# Antibody Fv design against a bacterial VapC family toxin

Target, a type II toxin-antitoxin system VapC family toxin: MNVLLDTHVLLWTLADSRKLSPAAVRVYQNPGNVIYVSAASFWEIGIKISLGKLSLHTANWTGELGKELELNGIRWLPIELAHCALVATLPFHHRDPFDRLLVAQALHEGMALMTADAALAAYEIKVVW

Starting Fv, with residues numbered sequentially along each chain and prefixed H: (heavy) or L: (light), while target residues carry no prefix: VH: EVQLVESGGGLVQPGGSLRLSCAASGFTSLDSSMHWVRQAPGKGLEWVGLILLRLLMVIYDPKFQDRATISADNSKNTAYLQMNSLRAEDTAVYYCARDYDDNSLYWGQGTLVTVSS VL: DIQMTQSPSSLSASVGDRVTITCRASRDVSKFLNWYQQKPGKAPKVLIYYADNLKEGVPSRFSGSGSGTDYTLTISSLQPEDFATYYCLQHLLFDNTFGQGTKVEIK

Modelled complex:
């Protein structure tokens, strides 16, 4: 199945894989599954850096994280107009704009969303955790 | 056999700086995070931020994001906390903590920083 | 940002009493909540992780429960050594937040 990582699961996967649940690890490691990260997650990281909430040791953080994606076989999911359109119709079970876009992408692309955040299960998506 | 030791505390004048170190031993993996937490005398615990050791990515509590710098030197198994422009309310015991696989924290003993004129 | 409201702020109880401490999160934290005990002059120690799992070496009189926004630490029969301050910590995302603490005094 195709699996979209949320931003926190992406960072756990790259930096602290011991934090992933046993079920998440099995899904991530299954060669029959395809793992994606959204452009929305990198936008969220960029916003948090600009606000000072998050920092990295290098200005080339996109290059470093991009290399980690390649090394881990994680595919890129760009933001398309159809994703933006679907966000506009989502009920407000969750207010975080980054998470709402991830949900819209998962719905539109028919992907499971890997997230530890149980609040996202209120949407009609498959949640993996 | 794991150990975390904070150092660099002491008396600081208002407007001064703190530069704390947290030396780790007995930890074998960089797939972990190091946290800084402080506690003013007679007060509760206050999370300052964390560093993801493998990526050297730092996440701050909003209260500290403009005042604190967290860093690490993985070759020395040491994390750092820097704060400038200290005020009396920054008087606290500063703890470092490192997470276990179950996301619970293992704590150092703390180091006292006193800000007074 | 996730806010944690811990209650009560303090309590006095007799040895053998059942003690209940609560934490309420400003949003669903999906059981990413730990309980810590801190004795005077000491660093905190974990009691409960993931809302209801007892850490190895912690006495079985301690238990945790809850889901969503509401979480509870229970001491089934208070002992003299349980005189301490108790904190919850939410860690759902990287954004960590402590409750304000509950000081337990033995009468």

All structures and binding effects described here are computed, and none is measured.

## CDR-H1, CDR-H2 and the light-chain loops

Round 1 applies H:S32K/H:V58P to the starting design, and the pair is predicted to weaken binding sharply. H:S32 originally just grazes A15, D16 and R18, while H:V58 makes a main-chain hydrogen bond with S55. The variant has no reliable bound structure. Proline lacks a backbone NH and lysine needs much more room than serine, so either swap could be responsible. The starting design remains the current lead.

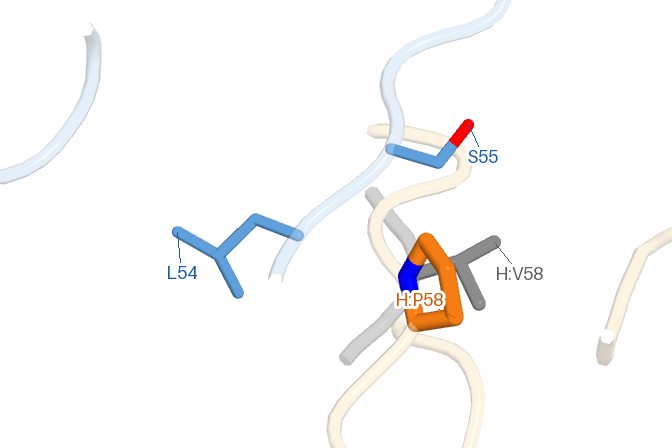
H:V58P beside L54 and S55, with the old side chain gray, the new one orange and target residues blue. Throughout, dashed lines are the polar contacts of just the one model drawn; a bond that most other predictions lack is treated as absent in the text.

Round 2 tries L:L92I, which is expected to hurt. The leucine in CDR-L3 rests against A116, whereas isoleucine only brushes D117. A hydrogen bond from the H:Y60 backbone to K53 also disappears. Isoleucine branches right next to the main chain, a shape that may suit this loop less well.

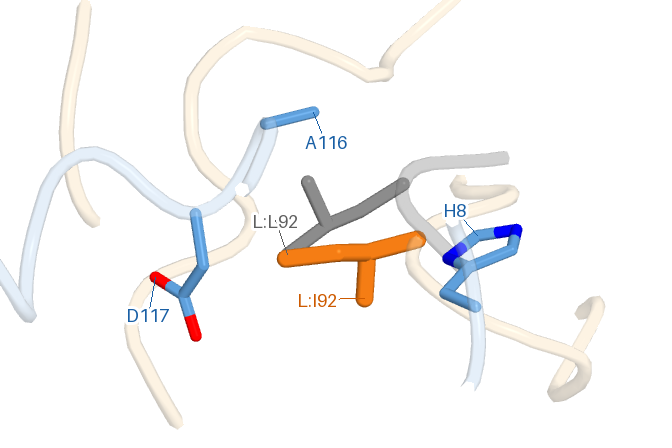
L:L92I with target residues H8, A116 and D117.

In round 3, L:R27K/L:F94Q gives a predicted loss. L:R27 forms a salt bridge with D117, but lysine finds no lasting partner. L:F94 lies against H8, L11 and W12; glutamine keeps H8 and W12 and adds a hydrogen bond to H8, but gives up L11. The heavy chain gains contacts with W12, H57 and E68 while losing its framework hydrogen bonds to L51 and K53. A polar amide is plausibly a poor substitute for a ring on this largely hydrophobic patch, though the two swaps cannot be separated.

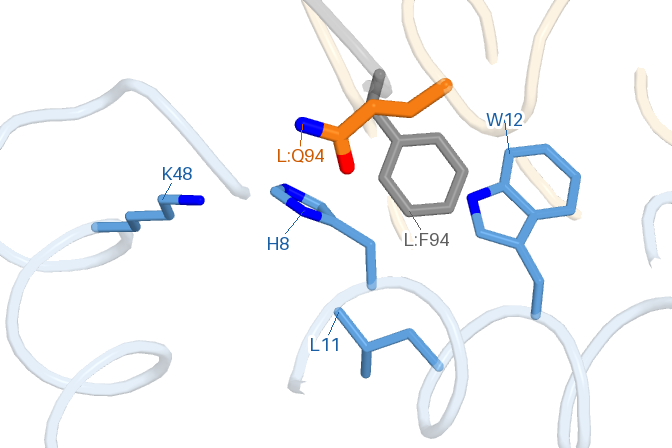
L:F94Q near H8, L11, W12 and K48.

Round 4, H:D31I/H:I59M, leaves predicted binding about unchanged. Isoleucine at H:31 keeps the hydrogen bond to R18, which comes from the backbone, and adds packing against D16 and R18. Methionine at H:59 covers L54 as isoleucine does. Nearby, H:R54 picks up L14 and E68, and H:L55 trades L65 for L14. The bond from the H:Y60 backbone to K53 goes again, so its loss need not be costly. The pair is not carried forward.

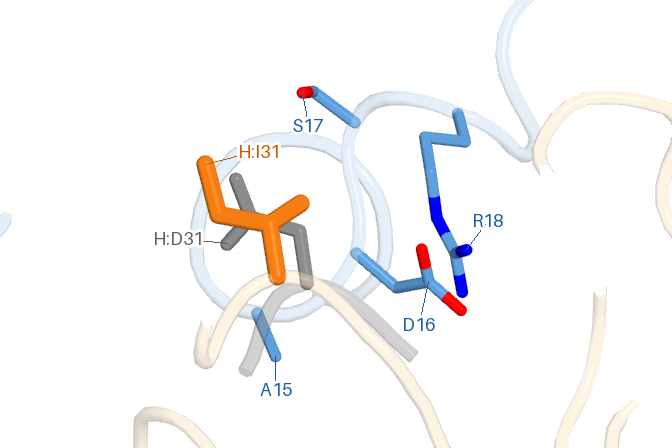
H:D31I alongside A15, D16, S17 and R18.

## The heavy chain facing A15, D16 and H57

Round 5 makes the single swap H:L55F, and the result is a large predicted loss. In the current lead, this CDR-H2 leucine sits against A15 and L65. With phenylalanine, no dependable complex emerges. Both side chains are hydrophobic, so the likely problem is fitting a larger, rigid ring between these helical residues.

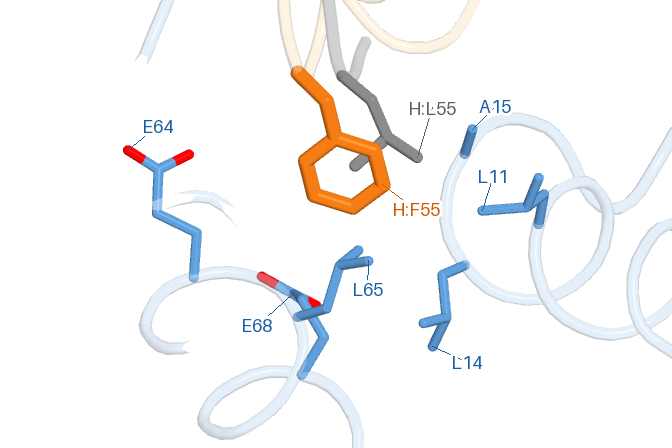
H:L55F among L11, L14, A15, E64, L65 and E68.

H:L56V, in round 6, is expected to hurt badly. Valine lies against H57 just as leucine does, and the only bond lost is the one from the H:Y60 backbone to K53, which round 4 sheds without harm. The contacts do not explain a drop this large.

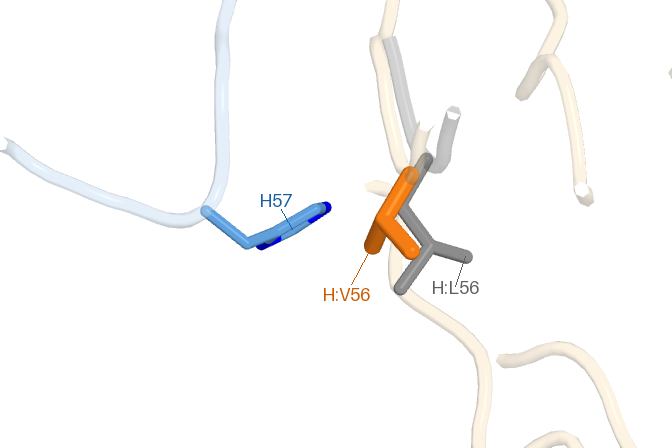
H:L56V next to H57.

Round 7 introduces H:S33Y, which is predicted to weaken binding greatly. The serine makes only glancing contact with D16, and the tyrosine variant cannot be placed on the target with confidence. A light contact does not guarantee spare room, and this part of CDR-H1 may be too tight for an aromatic ring.

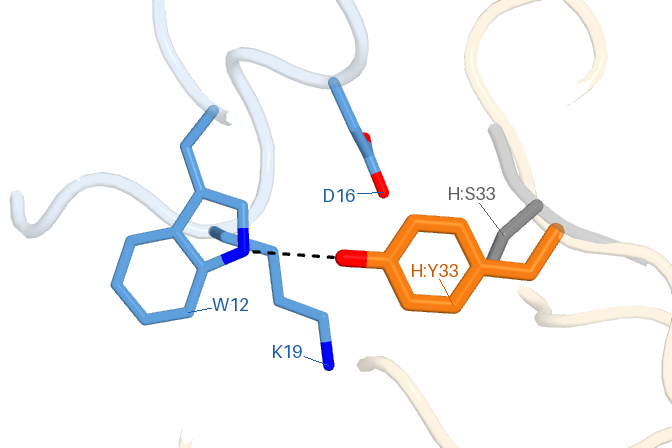
H:S33Y with W12, D16 and K19.

With H:L52I in round 8 comes a steep predicted loss. H:L52 lies against A15, while its isomer yields no trustworthy binding geometry. Size and hydrophobicity are essentially the same, which points to shape. Branching near the backbone may disturb CDR-H2 or its fit over the small alanine.

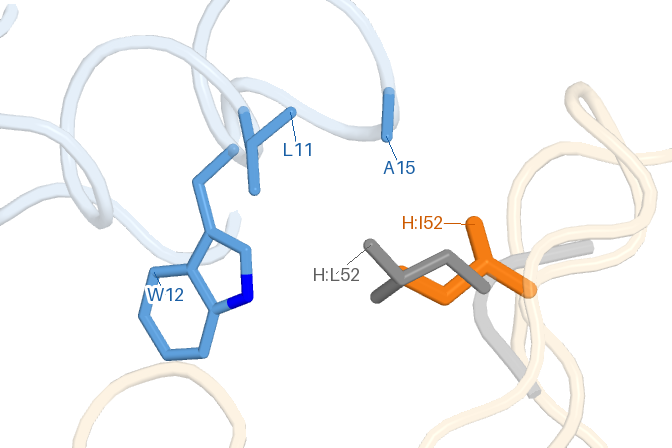
H:L52I near L11, W12 and A15.

## Charged contacts at R18, K19, K53 and D117

Round 9 combines H:D101E/L:L92V and is expected to hurt. H:D101 in CDR-H3 forms a salt bridge with R18; the longer glutamate still touches R18 but loses the bridge, and H:D99 pairs with that arginine instead. Valine at L:92 hardly reaches A116, and the CDR-L1 residues L:S30 and L:F32 let go of A118 and A116. The valine result echoes the isoleucine of round 2, although the glutamate may share the blame.

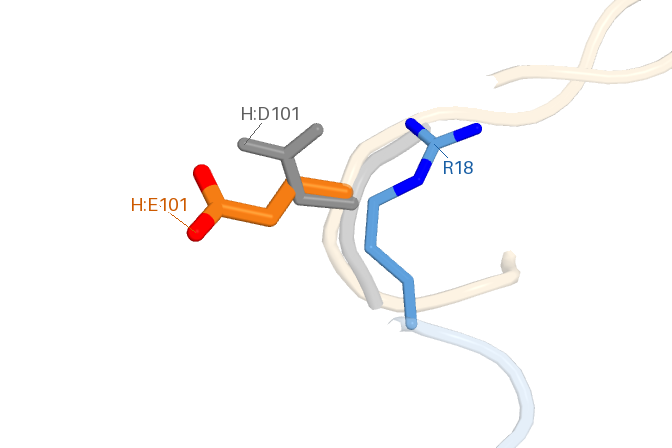
H:D101E beside R18, with the old binder laid onto the new pose.

Round 10 tests L:D95E, with no appreciable change in predicted binding. Aspartate makes a salt bridge with K53, whereas glutamate only skims it. Keeping the charge does not keep the ion pair, but this particular pair seems to contribute little. The current lead keeps its aspartate.

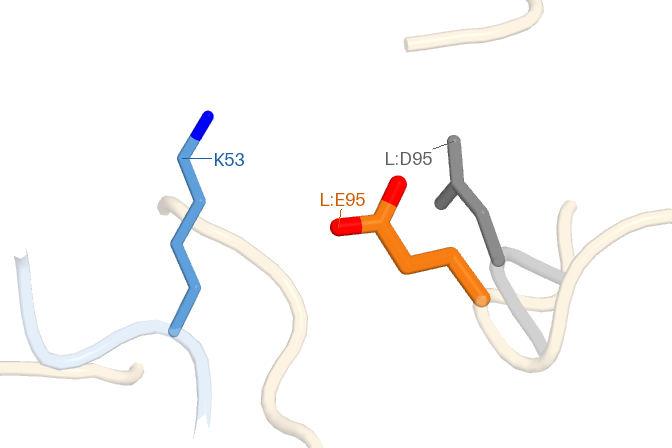
L:D95E next to K53.

In round 11, H:V58L/L:L92R is predicted to weaken binding. Leucine at H:58 preserves the main-chain bond with S55 and adds side-chain packing there. Arginine at L:92 leaves A116 for a salt bridge with D117, while L:R27 loses its own bridge to that residue. The new arginine therefore appears to replace an ion pair instead of adding one. H:L55 also shifts from L65 to E68. Neither swap can be singled out, and new polar contacts with S17 and K53 do not rescue the design.

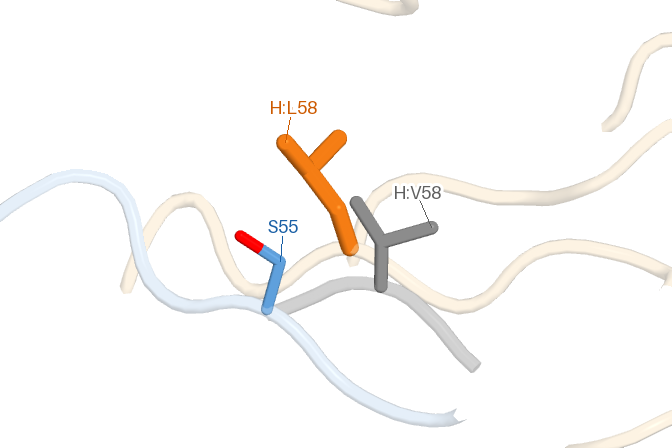
H:V58L against S55.

Round 12 brings H:D99T/L:D95F and a severe predicted loss. H:D99 bridges to K19, despite sitting near the like-charged D16, and L:D95 bridges to K53. Once both acids are gone, the binding mode is uncertain. Round 10 suggests that the K53 bridge is dispensable, so suspicion falls on the lost H:D99 charge or the bulk of the new phenylalanine.

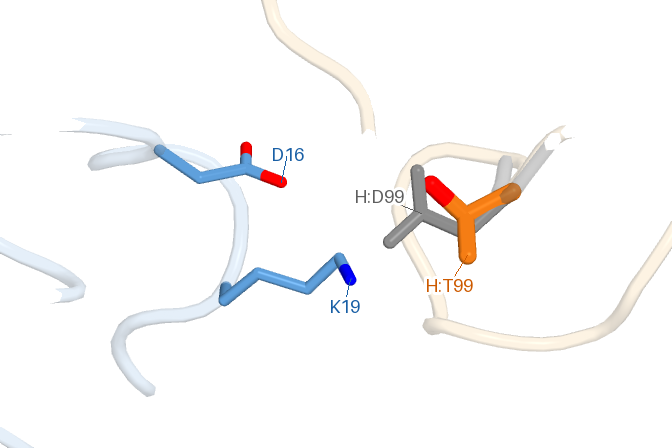
H:D99T near D16 and K19, with the variant laid onto the earlier design's pose.

L:R27V, in round 13, is expected to do substantial harm. A short hydrophobic side chain replaces the arginine that reaches D117, and no convincing complex results. Lysine here is also part of a predicted loss in round 3. Arginine may suit CDR-L1 and the nearby target surface, but this result cannot show that the salt bridge itself is required.

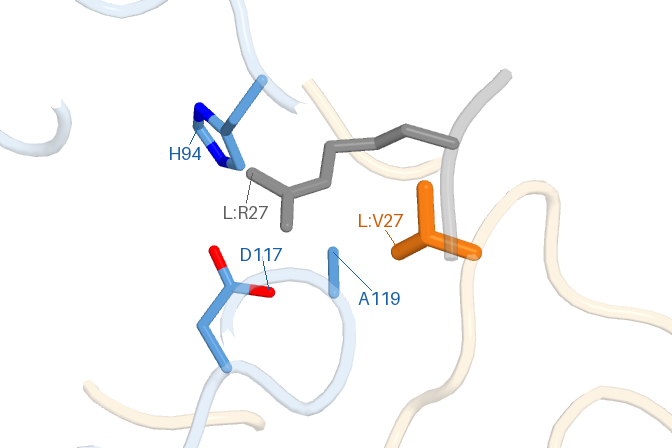
L:R27V with target residues H94, D117 and A119.

## CDR-H1 and CDR-L3 around D16 and K19

Round 14 tries H:S32G, which is predicted to strengthen binding. Where serine only grazes A15, D16 and R18, glycine makes a backbone hydrogen bond to D16. H:L55 also gains contact with L14, though H:R98 comes close to the like-charged R18. Removing the side chain probably lets the main chain settle nearer the target, consistent with the poor showing of the lysine-containing pair in round 1. This variant becomes the current lead.

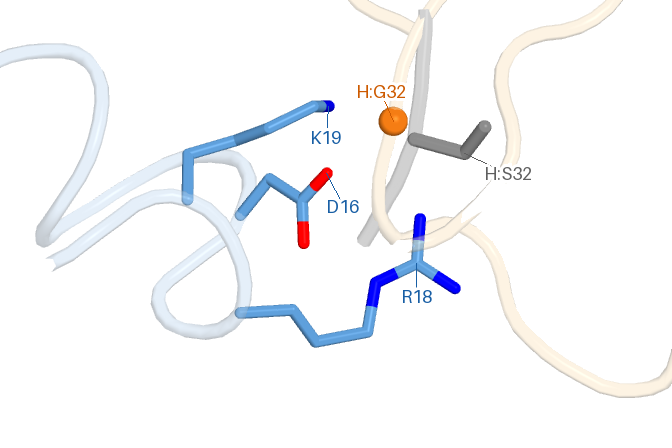
H:S32G beside D16, R18 and K19.

Round 15 adds L:H91D/L:L92M to that lead, for a predicted gain. L:H91 has no persistent target contact, while aspartate forms a salt bridge with K19. L:L92 only grazes A116 in this lead, and methionine is similarly loose against H8. Further along the loop, L:L93 gains L11 and W12, and L:F94 trades W12 for T7. The bridge from L:R27 to D117 disappears, so the design can evidently do without it. The new ion pair and the repacked loop are plausible sources of the gain, but neither swap is tested alone. Both are kept.

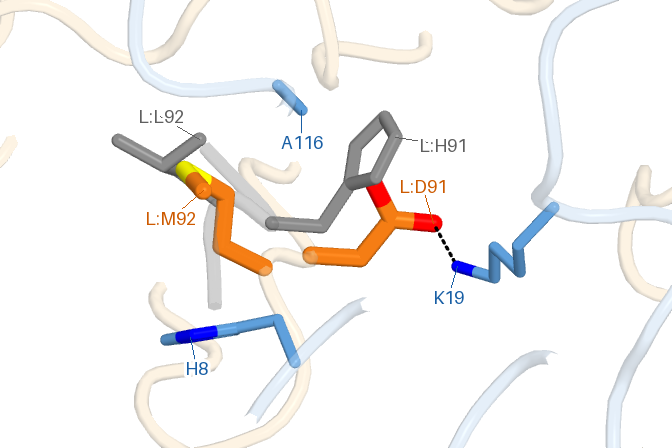
L:H91D/L:L92M with target residues H8, K19 and A116.

## What the target wants

The best design carries H:S32G/L:H91D/L:L92M. Its modelled interface is a confident one, and it is predicted to bind much more strongly than the starting Fv.

Its sequence: VH: EVQLVESGGGLVQPGGSLRLSCAASGFTSLDGSMHWVRQAPGKGLEWVGLILLRLLMVIYDPKFQDRATISADNSKNTAYLQMNSLRAEDTAVYYCARDYDDNSLYWGQGTLVTVSS VL: DIQMTQSPSSLSASVGDRVTITCRASRDVSKFLNWYQQKPGKAPKVLIYYADNLKEGVPSRFSGSGSGTDYTLTISSLQPEDFATYYCLQDMLFDNTFGQGTKVEIK

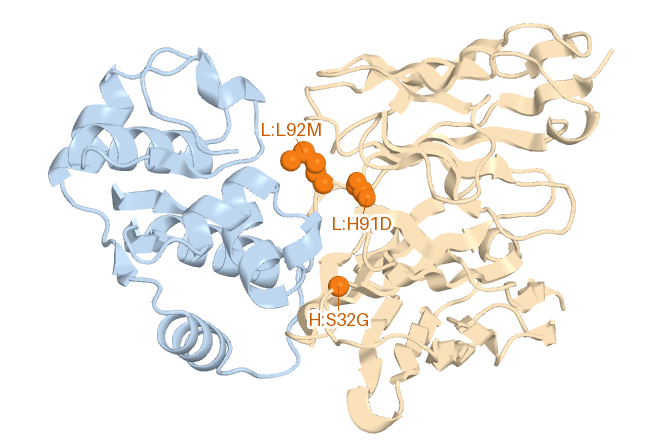
The whole final complex, with the target pale blue, the binder pale orange and side chains that differ from the start as orange spheres.

The predictions favor well-fitted hydrophobic side chains over the target's nonpolar surface. H:L52 and H:L55 cover A15, with H:L55 also reaching L14 and L65. H:M57 and H:I59 lie on L54, while L:L93 and L:F94 together cover H8, L11 and W12. Main-chain hydrogen bonds from H:V58 and H:Y60 hold the loop bearing S55 and K53.

Along A15 to K19, they favor a close backbone approach and acidic partners. H:G32 bonds to the A15 backbone in the final model, H:D99 and H:D101 pair with R18, and L:D91 pairs with K19. Some variation looks tolerable at H:31, H:59 and L:95.

The predictions argue against aromatic rings at H:33 and H:55, and against replacing the leucines at H:52, H:56 and L:92 with residues that branch next to the backbone. They also favor keeping arginine at L:27, even without its salt bridge. Proline at H:58, lysine at H:32, glutamine at L:94 and loss of the H:D99 charge deserve caution, though each is seen only alongside another swap.